Q: The target is a DUF429 domain-containing protein from Archaea, and the binder is a nanobody. Each chain is numbered sequentially from its first residue.
Target: MYFIGIDLGWKMNPPRERGTALCTLSSRGQVEKIELVTTDEEIINEVTSKNHIWVGIDAPLIIPDHNKLRKCEKTLFSRGIRLLPTNRLFFERKFGGCRGEILASKLLSHGFRFPDQLSSEDRILFEVYPYGLLYIITHGKVPSYKKGGEYKRREHALRALHLASQWEPSLEIPSELKDEINRVPRRDLTGVADKIDALLSALCVYSHWINRGRRTESIGDNDDGFIILPRQEAID
Starting binder: EVQLVESGGGVVQPGGSLRLSCVASRIINNNNILAWYRQTPGNQRDWLATISFLNRKSYADSVKGRFTVSRDNAKNTVYLQMNSLRPEDTALYYCRDETNDYWGQGTLVTVSS

Folding the sequences together gives this model.
Amino acid sequence: MYFIGIDLGWKMNPPRERGTALCTLSSRGQVEKIELVTTDEEIINEVTSKNHIWVGIDAPLIIPDHNKLRKCEKTLFSRGIRLLPTNRLFFERKFGGCRGEILASKLLSHGFRFPDQLSSEDRILFEVYPYGLLYIITHGKVPSYKKGGEYKRREHALRALHLASQWEPSLEIPSELKDEINRVPRRDLTGVADKIDALLSALCVYSHWINRGRRTESIGDNDDGFIILPRQEAID
Amino acid sequence: EVQLVESGGGVVQPGGSLRLSCVASRIINNNNILAWYRQTPGNQRDWLATISFLNRKSYADSVKGRFTVSRDNAKNTVYLQMNSLRPEDTALYYCRDETNDYWGQGTLVTVSS
Repeated sequence: MYFIGIDLGWKMNPPRERGTALCTLSSRGQVEKIELVTTDEEIINEVTSKNHIWVGIDAPLIIPDHNKLRKCEKTLFSRGIRLLPTNRLFFERKFGGCRGEILASKLLSHGFRFPDQLSSEDRILFEVYPYGLLYIITHGKVPSYKKGGEYKRREHALRALHLASQWEPSLEIPSELKDEINRVPRRDLTGVADKIDALLSALCVYSHWINRGRRTESIGDNDDGFIILPRQEAID
Repeated sequence: EVQLVESGGGVVQPGGSLRLSCVASRIINNNNILAWYRQTPGNQRDWLATISFLNRKSYADSVKGRFTVSRDNAKNTVYLQMNSLRPEDTALYYCRDETNDYWGQGTLVTVSS
């Protein structure tokens, strides 16, 4: 059983090579691979190399037939969690198309399916939201590893990894990733941030599996799509 | 390789109706994302309607309420029902398999008195 998180670049014709990150987790919570890729073909080849796999994609996979907020987006917005609205016209104008929907369409043709409650199927697609995950587990104090000065970005990247390990103790973060955060030139910190988002995407679906959905929830509906996120746990 | 062949274009008076068909050379199914576009001379192709997996349908504002996209997988066909046609709907109409990035060659629709 494997778990792949995908930090998908949303542009149909991305201007940056390797603008998409993949993170593979084992059933024991070990990071087996983190890589940057460019094309849908690279993504499909990686995920279809596994017969028993859950995939978390950081992109809308179901595009509604209306131009309003999806139910999942309304719910997250009411909880103070911001995200871009999803509708086909907006995606066509901003990104040239709906890359997540196209990727999902291709994966459905390879025997993947959306979750049907707590499905026992071997190949399942999930929409995930790494920012939302961090927002929930930090009660709104999200590490800022994508913007700001180099020192802050590195410090907050390491903090994000620490928070992930605290939230899911089964997760084993490799020392190589931590070394990479400290050693790459400033210009490569974007790729590091993409890798962290892919890891968090994989972690969300891993936690959904290992904890039998007890620490996660599906937000939304079958009509507008679901986002899998940590449950907002009662503290104190 | 997928070939897409549009048909059903023609000349129609304002307020009239046409039904466009697009037949695929391979089996299409509910997982494929199929769409209709149109193009006037000297302009980009404009998106009109999409039918996606889970039978999701979306429309551009300019055609919402007048156009309906549908498909018949047994016939490997996607349809565009066009009602209340206007002169500005005059264009070359294309179908597209968004999933596999294939285009048809187009069928001409002319709306005039």
All structures and binding outcomes discussed here come from a prediction model; no assay has measured any of them.

Trial 1 is I33V/T50G, in CDR1 and CDR2. Imagine a binder that differs from the parent sequence only by these two mutations. How would its predicted affinity for the target compare?

A: Much lower affinity, by prediction, so the parent sequence stays as it is. In the parent, I33 packs against the target's E101, I102 and S105, and T50 lies against its R88. V33 keeps only I102, and G50 has no steady contact. R56 gains a salt bridge with the target's D223, which does not make up the difference. Lost side-chain bulk is the likely reason, though this pair cannot say which mutation costs more.

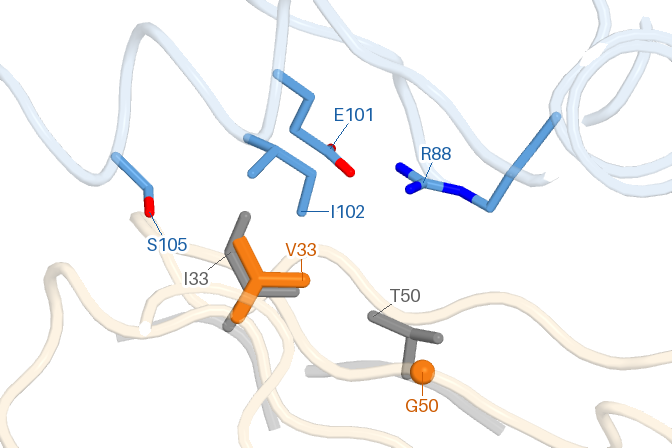
Close-up of I33V/T50G, with the old side chains in gray, the new ones in orange and the target's R88, E101, I102 and S105 in blue. Throughout, dashed lines are the polar contacts of just the one model drawn; the text goes by what most predictions agree on, which may be fewer bonds.

Q: Trial 2 is N31D, in CDR1. How is it predicted to affect the binder compared with the parent sequence?

A: It probably underperforms by a wide margin, and the parent is kept. The contacts hardly show why. Residue 31 still makes its backbone hydrogen bond to the target's S105 and still packs on L108, now touching S109 too. The binder's W47 also gains contact with E92. The one listed loss is the hydrogen bond from S52 to the target's E101. The new negative charge may be unwelcome on a surface that already carries acids, but that is only an inference.

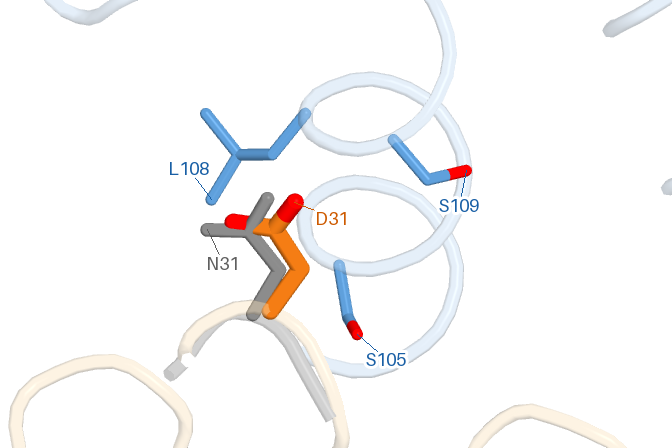
Close-up of N31D beside the target's S105, L108 and S109.

Q: Trial 3 is I33H, back in CDR1. Is this variant predicted to bind the target weaker than the parent sequence, or stronger?

A: Much weaker, most likely; the parent is unchanged. I33 offers a greasy side chain to E101, I102 and S105 of the target. For H33 the model gives no placement it trusts, so there are no new contacts to read. A plausible reason is that the more polar histidine ring is a poor replacement for a hydrophobic side chain next to I102.

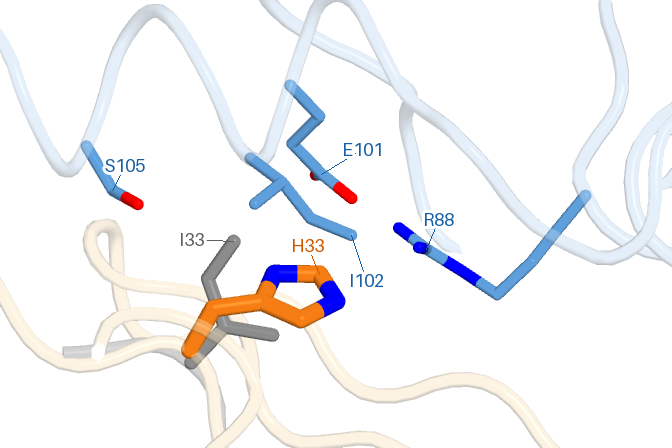
Close-up of I33H, with the target's R88, E101, I102 and S105.

Q: Trial 4 is T50Y, in CDR2. Is it predicted to boost the binder's avidity for the target?

A: No, the prediction is for weaker binding, and the parent stays. Y50 still packs on the target's R88 and even adds a hydrogen bond to E92. Meanwhile, the binder's L54 loses its contact with the target's I62. The larger aromatic side chain may be disturbing the rest of CDR2, so that a gained hydrogen bond does not bring a net benefit.

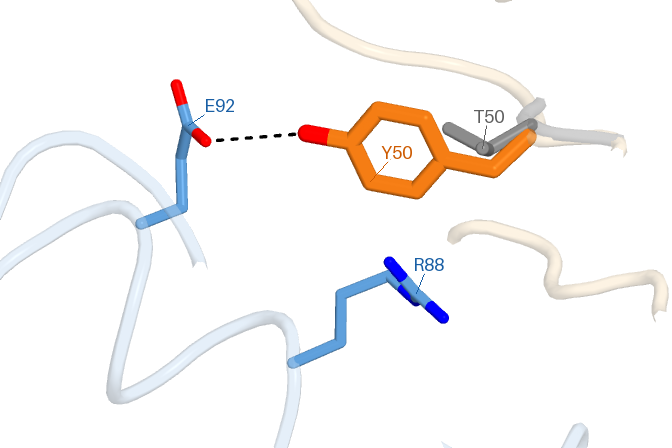
Close-up of T50Y near the target's R88 and E92.

Q: Trial 5 is T50G, this time by itself. If this variant were made, would it be expected to lose grip on the target?

A: Yes, its grip is predicted to loosen, and the parent is retained. Without a side chain, G50 has no steady hold on the target's R88. L54 again loses I62, while S58 picks up contact with D65. The missing side chain is the likely cause. The drop is plain but smaller than the one for I33V/T50G, which suggests that I33V added to the damage there.

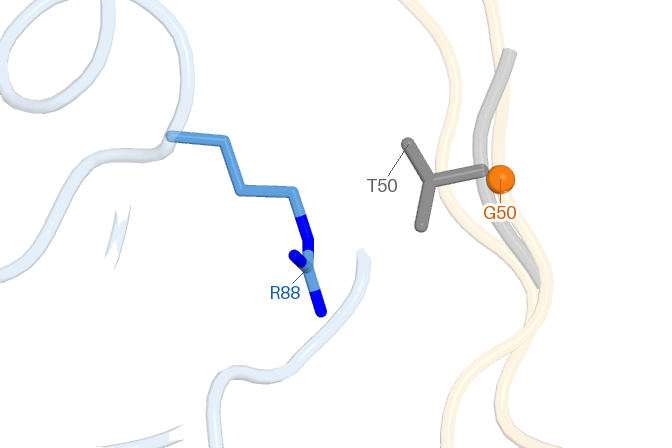
Close-up of T50G and the target's R88.

Q: Trial 6 is F53S, in CDR2. How would the predicted affinity compare with that of the parent sequence?

A: Far lower, according to the prediction, so F53 remains. In the parent, this phenylalanine touches five target residues: E101, A104, S105, L108 and F114. S53 has no reliably modelled position. Serine is small and polar, so it probably cannot fill the space that the large aromatic ring occupies among these partly hydrophobic neighbors.

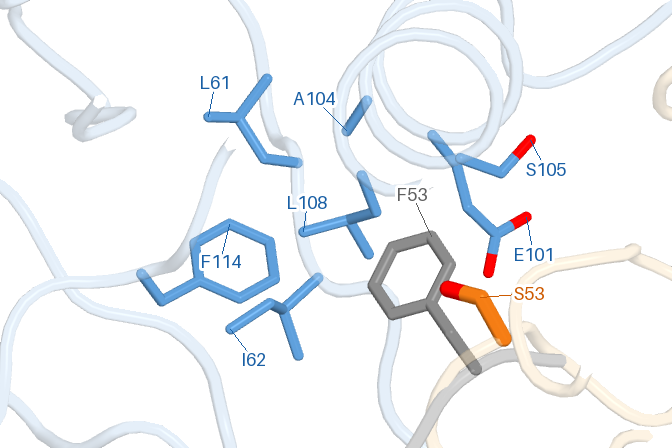
Close-up of F53S, with the target's L61, I62, E101, A104, S105, L108 and F114.

Q: Trial 7 is S52A/S58Y, both in CDR2. How is the pair predicted to affect the binder compared with the parent sequence?

A: It probably underperforms badly, and neither mutation is carried forward. S52 hydrogen-bonds to the target's E101; S58 hydrogen-bonds to R88 and packs on it. Neither new side chain is placed with confidence. Alanine cannot make the hydrogen bond of S52, and tyrosine is much bulkier than S58. Either could be responsible, and the trial does not separate them.

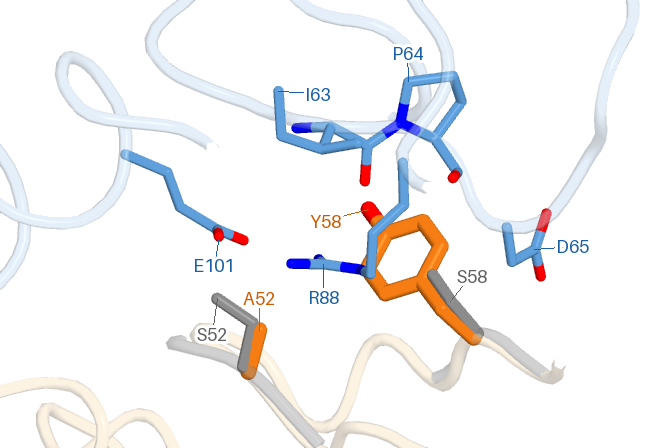
Close-up of S52A/S58Y, the variant laid onto the earlier design's pose, with the target's I63, P64, D65, R88 and E101.

Q: Trial 8 is S52K. Is its predicted binding weaker than that of the parent sequence, or stronger?

A: Much weaker, most likely, so S52 stays. On paper K52 looks well connected: it forms a salt bridge with the target's E101, packs on it, and hydrogen-bonds to the backbone of I63. But it also brings a positive charge close to the target's R88. Around it, T50 loses R88, S58 loses its hydrogen bond to R88, and L54 loses I62, with only a contact from S58 to D65 gained. Repulsion from R88 is a likely part of the problem.

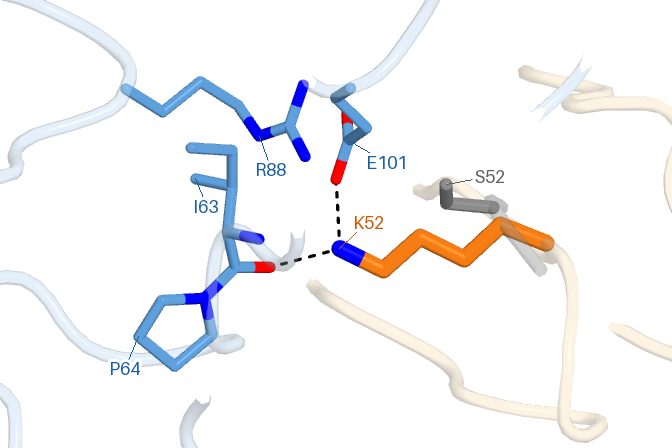
Close-up of S52K among the target's I63, P64, R88 and E101.

Q: Trial 9 is I33L/S52I, joining CDR1 and CDR2. Is it predicted to boost the binder's avidity for the target?

A: No, much weaker binding is predicted, and the parent remains. The model settles on no dependable position for L33 or I52. Isoleucine cannot keep the side-chain hydrogen bond that S52 makes to the target's E101, which may explain part of the loss. L33 is still hydrophobic but differently shaped, and its share of the effect cannot be isolated.

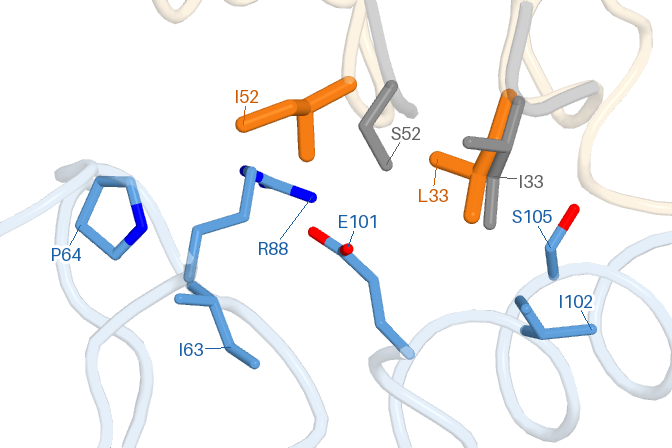
Close-up of I33L/S52I, with the target's I63, P64, R88, E101, I102 and S105.

Q: Trial 10 is R56K, in CDR2. If this variant were made, would it be expected to lose grip on the target?

A: No, its grip is predicted to tighten, and K56 joins the parent sequence. The contact list does not explain this gain. R56 packs on the target's I62 and D223 and hydrogen-bonds to the backbone of N222 and D223. K56 keeps only its packing on D223 and the hydrogen bond to that residue's backbone. What does persist is a positive charge beside an acidic residue.

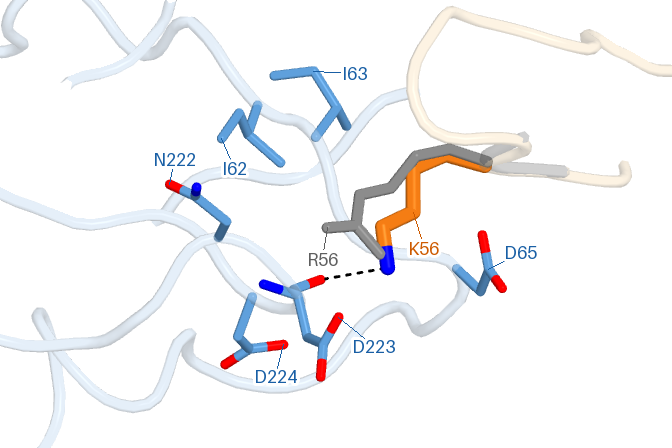
Close-up of R56K near the target's I62, I63, D65, N222, D223 and D224.

Q: Trial 11 is T99L, in CDR3, on the parent that now carries K56. How would its predicted affinity compare?

A: Much lower, by prediction, so T99 is kept. T99 hydrogen-bonds to the target's S105 and packs on S105 and K106. L99 has no trustworthy pose. Leucine's side chain cannot hydrogen-bond, and it is larger than threonine's, so it probably suits this polar spot poorly.

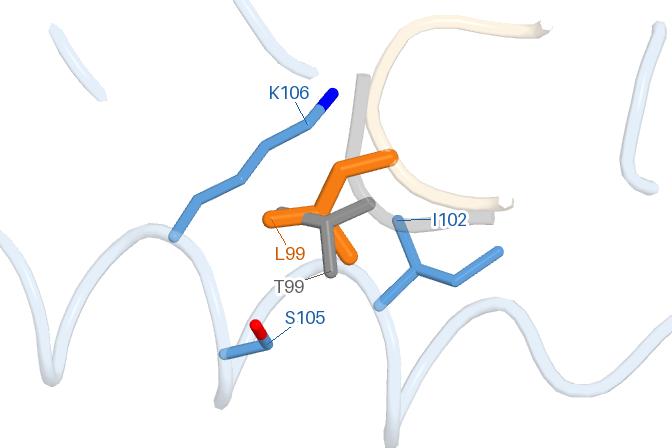
Close-up of T99L beside the target's I102, S105 and K106.

Q: Trial 12 is E98T, the neighboring CDR3 position. How is it predicted to affect the binder compared with the parent sequence?

A: It probably outperforms the parent, and T98 is carried forward with K56. E98 sits close to the target's E92, negative charge facing negative charge. T98 packs on I102 instead, and the binder's W47 gains contact with E92. Relief from that repulsion is the likely reason.

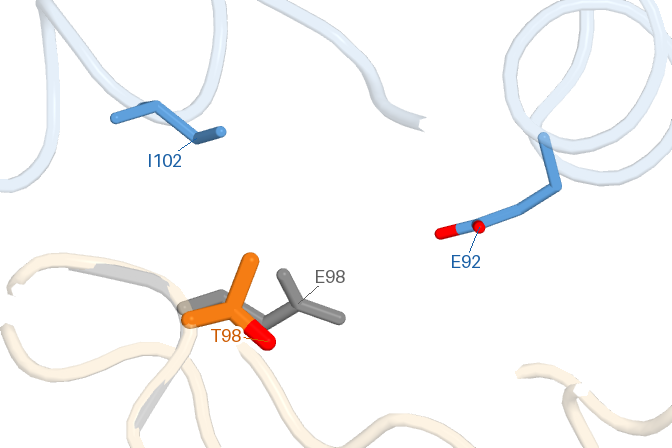
Close-up of E98T, with the target's E92 and I102.

Q: Trial 13 is T50S, with K56 and T98 in place. Is its predicted binding weaker than that of the parent sequence, or stronger?

A: Much weaker, most likely, and T50 stays. S50 makes only marginal contact with the target's R88, and the binder's F53 loses I62. Serine lacks threonine's methyl group, which probably accounts for the poorer packing. Even so, such a large drop is more than these small changes clearly explain.

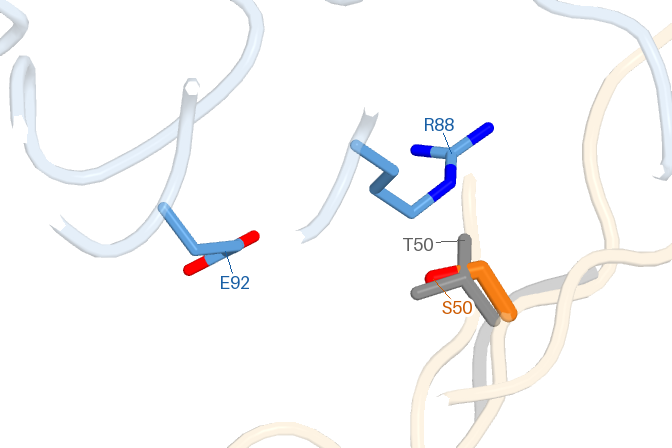
Close-up of T50S near the target's R88 and E92.

Q: Trial 14 is T98L, in CDR3. Is it predicted to boost the binder's avidity for the target?

A: No, binding likely stays level, and T98 is retained. Both T98 and L98 pack on the target's I102. The extra hydrophobic bulk seems to add no useful contact, which fits the flat prediction.

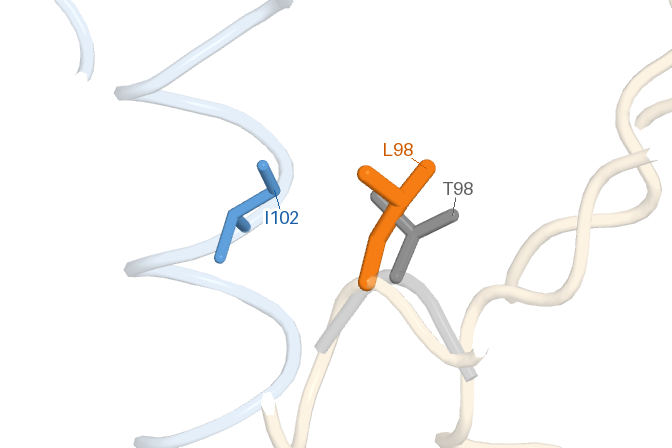
Close-up of T98L and the target's I102.

Q: Trial 15 is T50V/S52N, in CDR2. If this variant were made, would it be expected to lose grip on the target?

A: No, its grip is predicted to tighten, and both mutations join the parent sequence. V50 still packs on the target's R88, and N52 still hydrogen-bonds to E101. Elsewhere, N29 gains a hydrogen bond to S109, and K56 reaches P64 and D65. In exchange, F53 loses I62, L54 loses F114, and K56 gives up its hydrogen bond to the backbone of D223. Keeping both original roles while gaining contacts nearby may be what helps, but the credit cannot be divided between the two mutations.

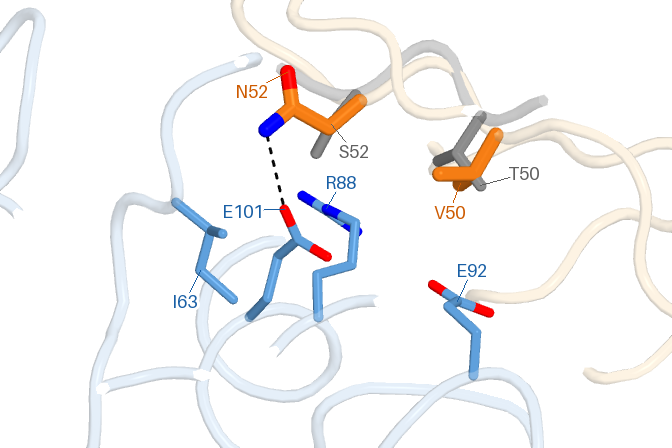
Close-up of T50V/S52N, with the target's I63, R88, E92 and E101.

Q: Which sequence is the overall best, then?

A: The one carrying T50V, S52N, R56K and E98T, which is predicted to bind far better than the starting binder.
Final binder: EVQLVESGGGVVQPGGSLRLSCVASRIINNNNILAWYRQTPGNQRDWLAVINFLNKKSYADSVKGRFTVSRDNAKNTVYLQMNSLRPEDTALYYCRDTTNDYWGQGTLVTVSS

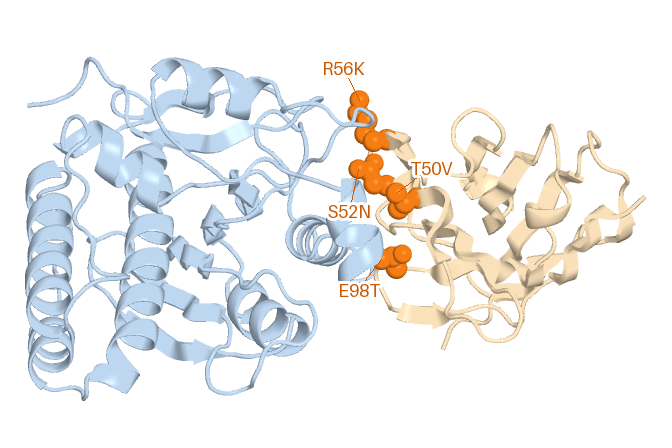
The whole final complex, with the target in pale blue, the binder in pale orange and the side chains that differ from the start as orange spheres.

Q: What does this target want from a binder?

A: The predictions favor a hydrophobic core with polar contacts around it. F53 is central, resting among E101, A104, S105, L108 and F114 of the target; serine there is strongly disfavored. Position 33 favors isoleucine against E101, I102 and S105. Histidine looks poor, and valine and leucine did badly in pairs that leave their own effects uncertain.

Position 50 favors a mid-sized, branched side chain against R88. Threonine works and valine is accepted alongside S52N, while glycine, serine and tyrosine all fare worse. Position 52 favors a small, neutral side chain that hydrogen-bonds to E101: serine, or asparagine as tested with T50V. Lysine is disfavored near R88. S58 also serves R88, though its only replacement was tested in a pair.

Position 56 favors lysine over arginine near D223, for reasons the contacts leave open. In CDR3, T99 suits S105 and leucine does not. Position 98 favors losing its negative charge near E92, with threonine and leucine about equal. N31 is best left neutral. Overall, avoid placing like charges together, and do not count on one new hydrogen bond or salt bridge to repay disturbed packing nearby.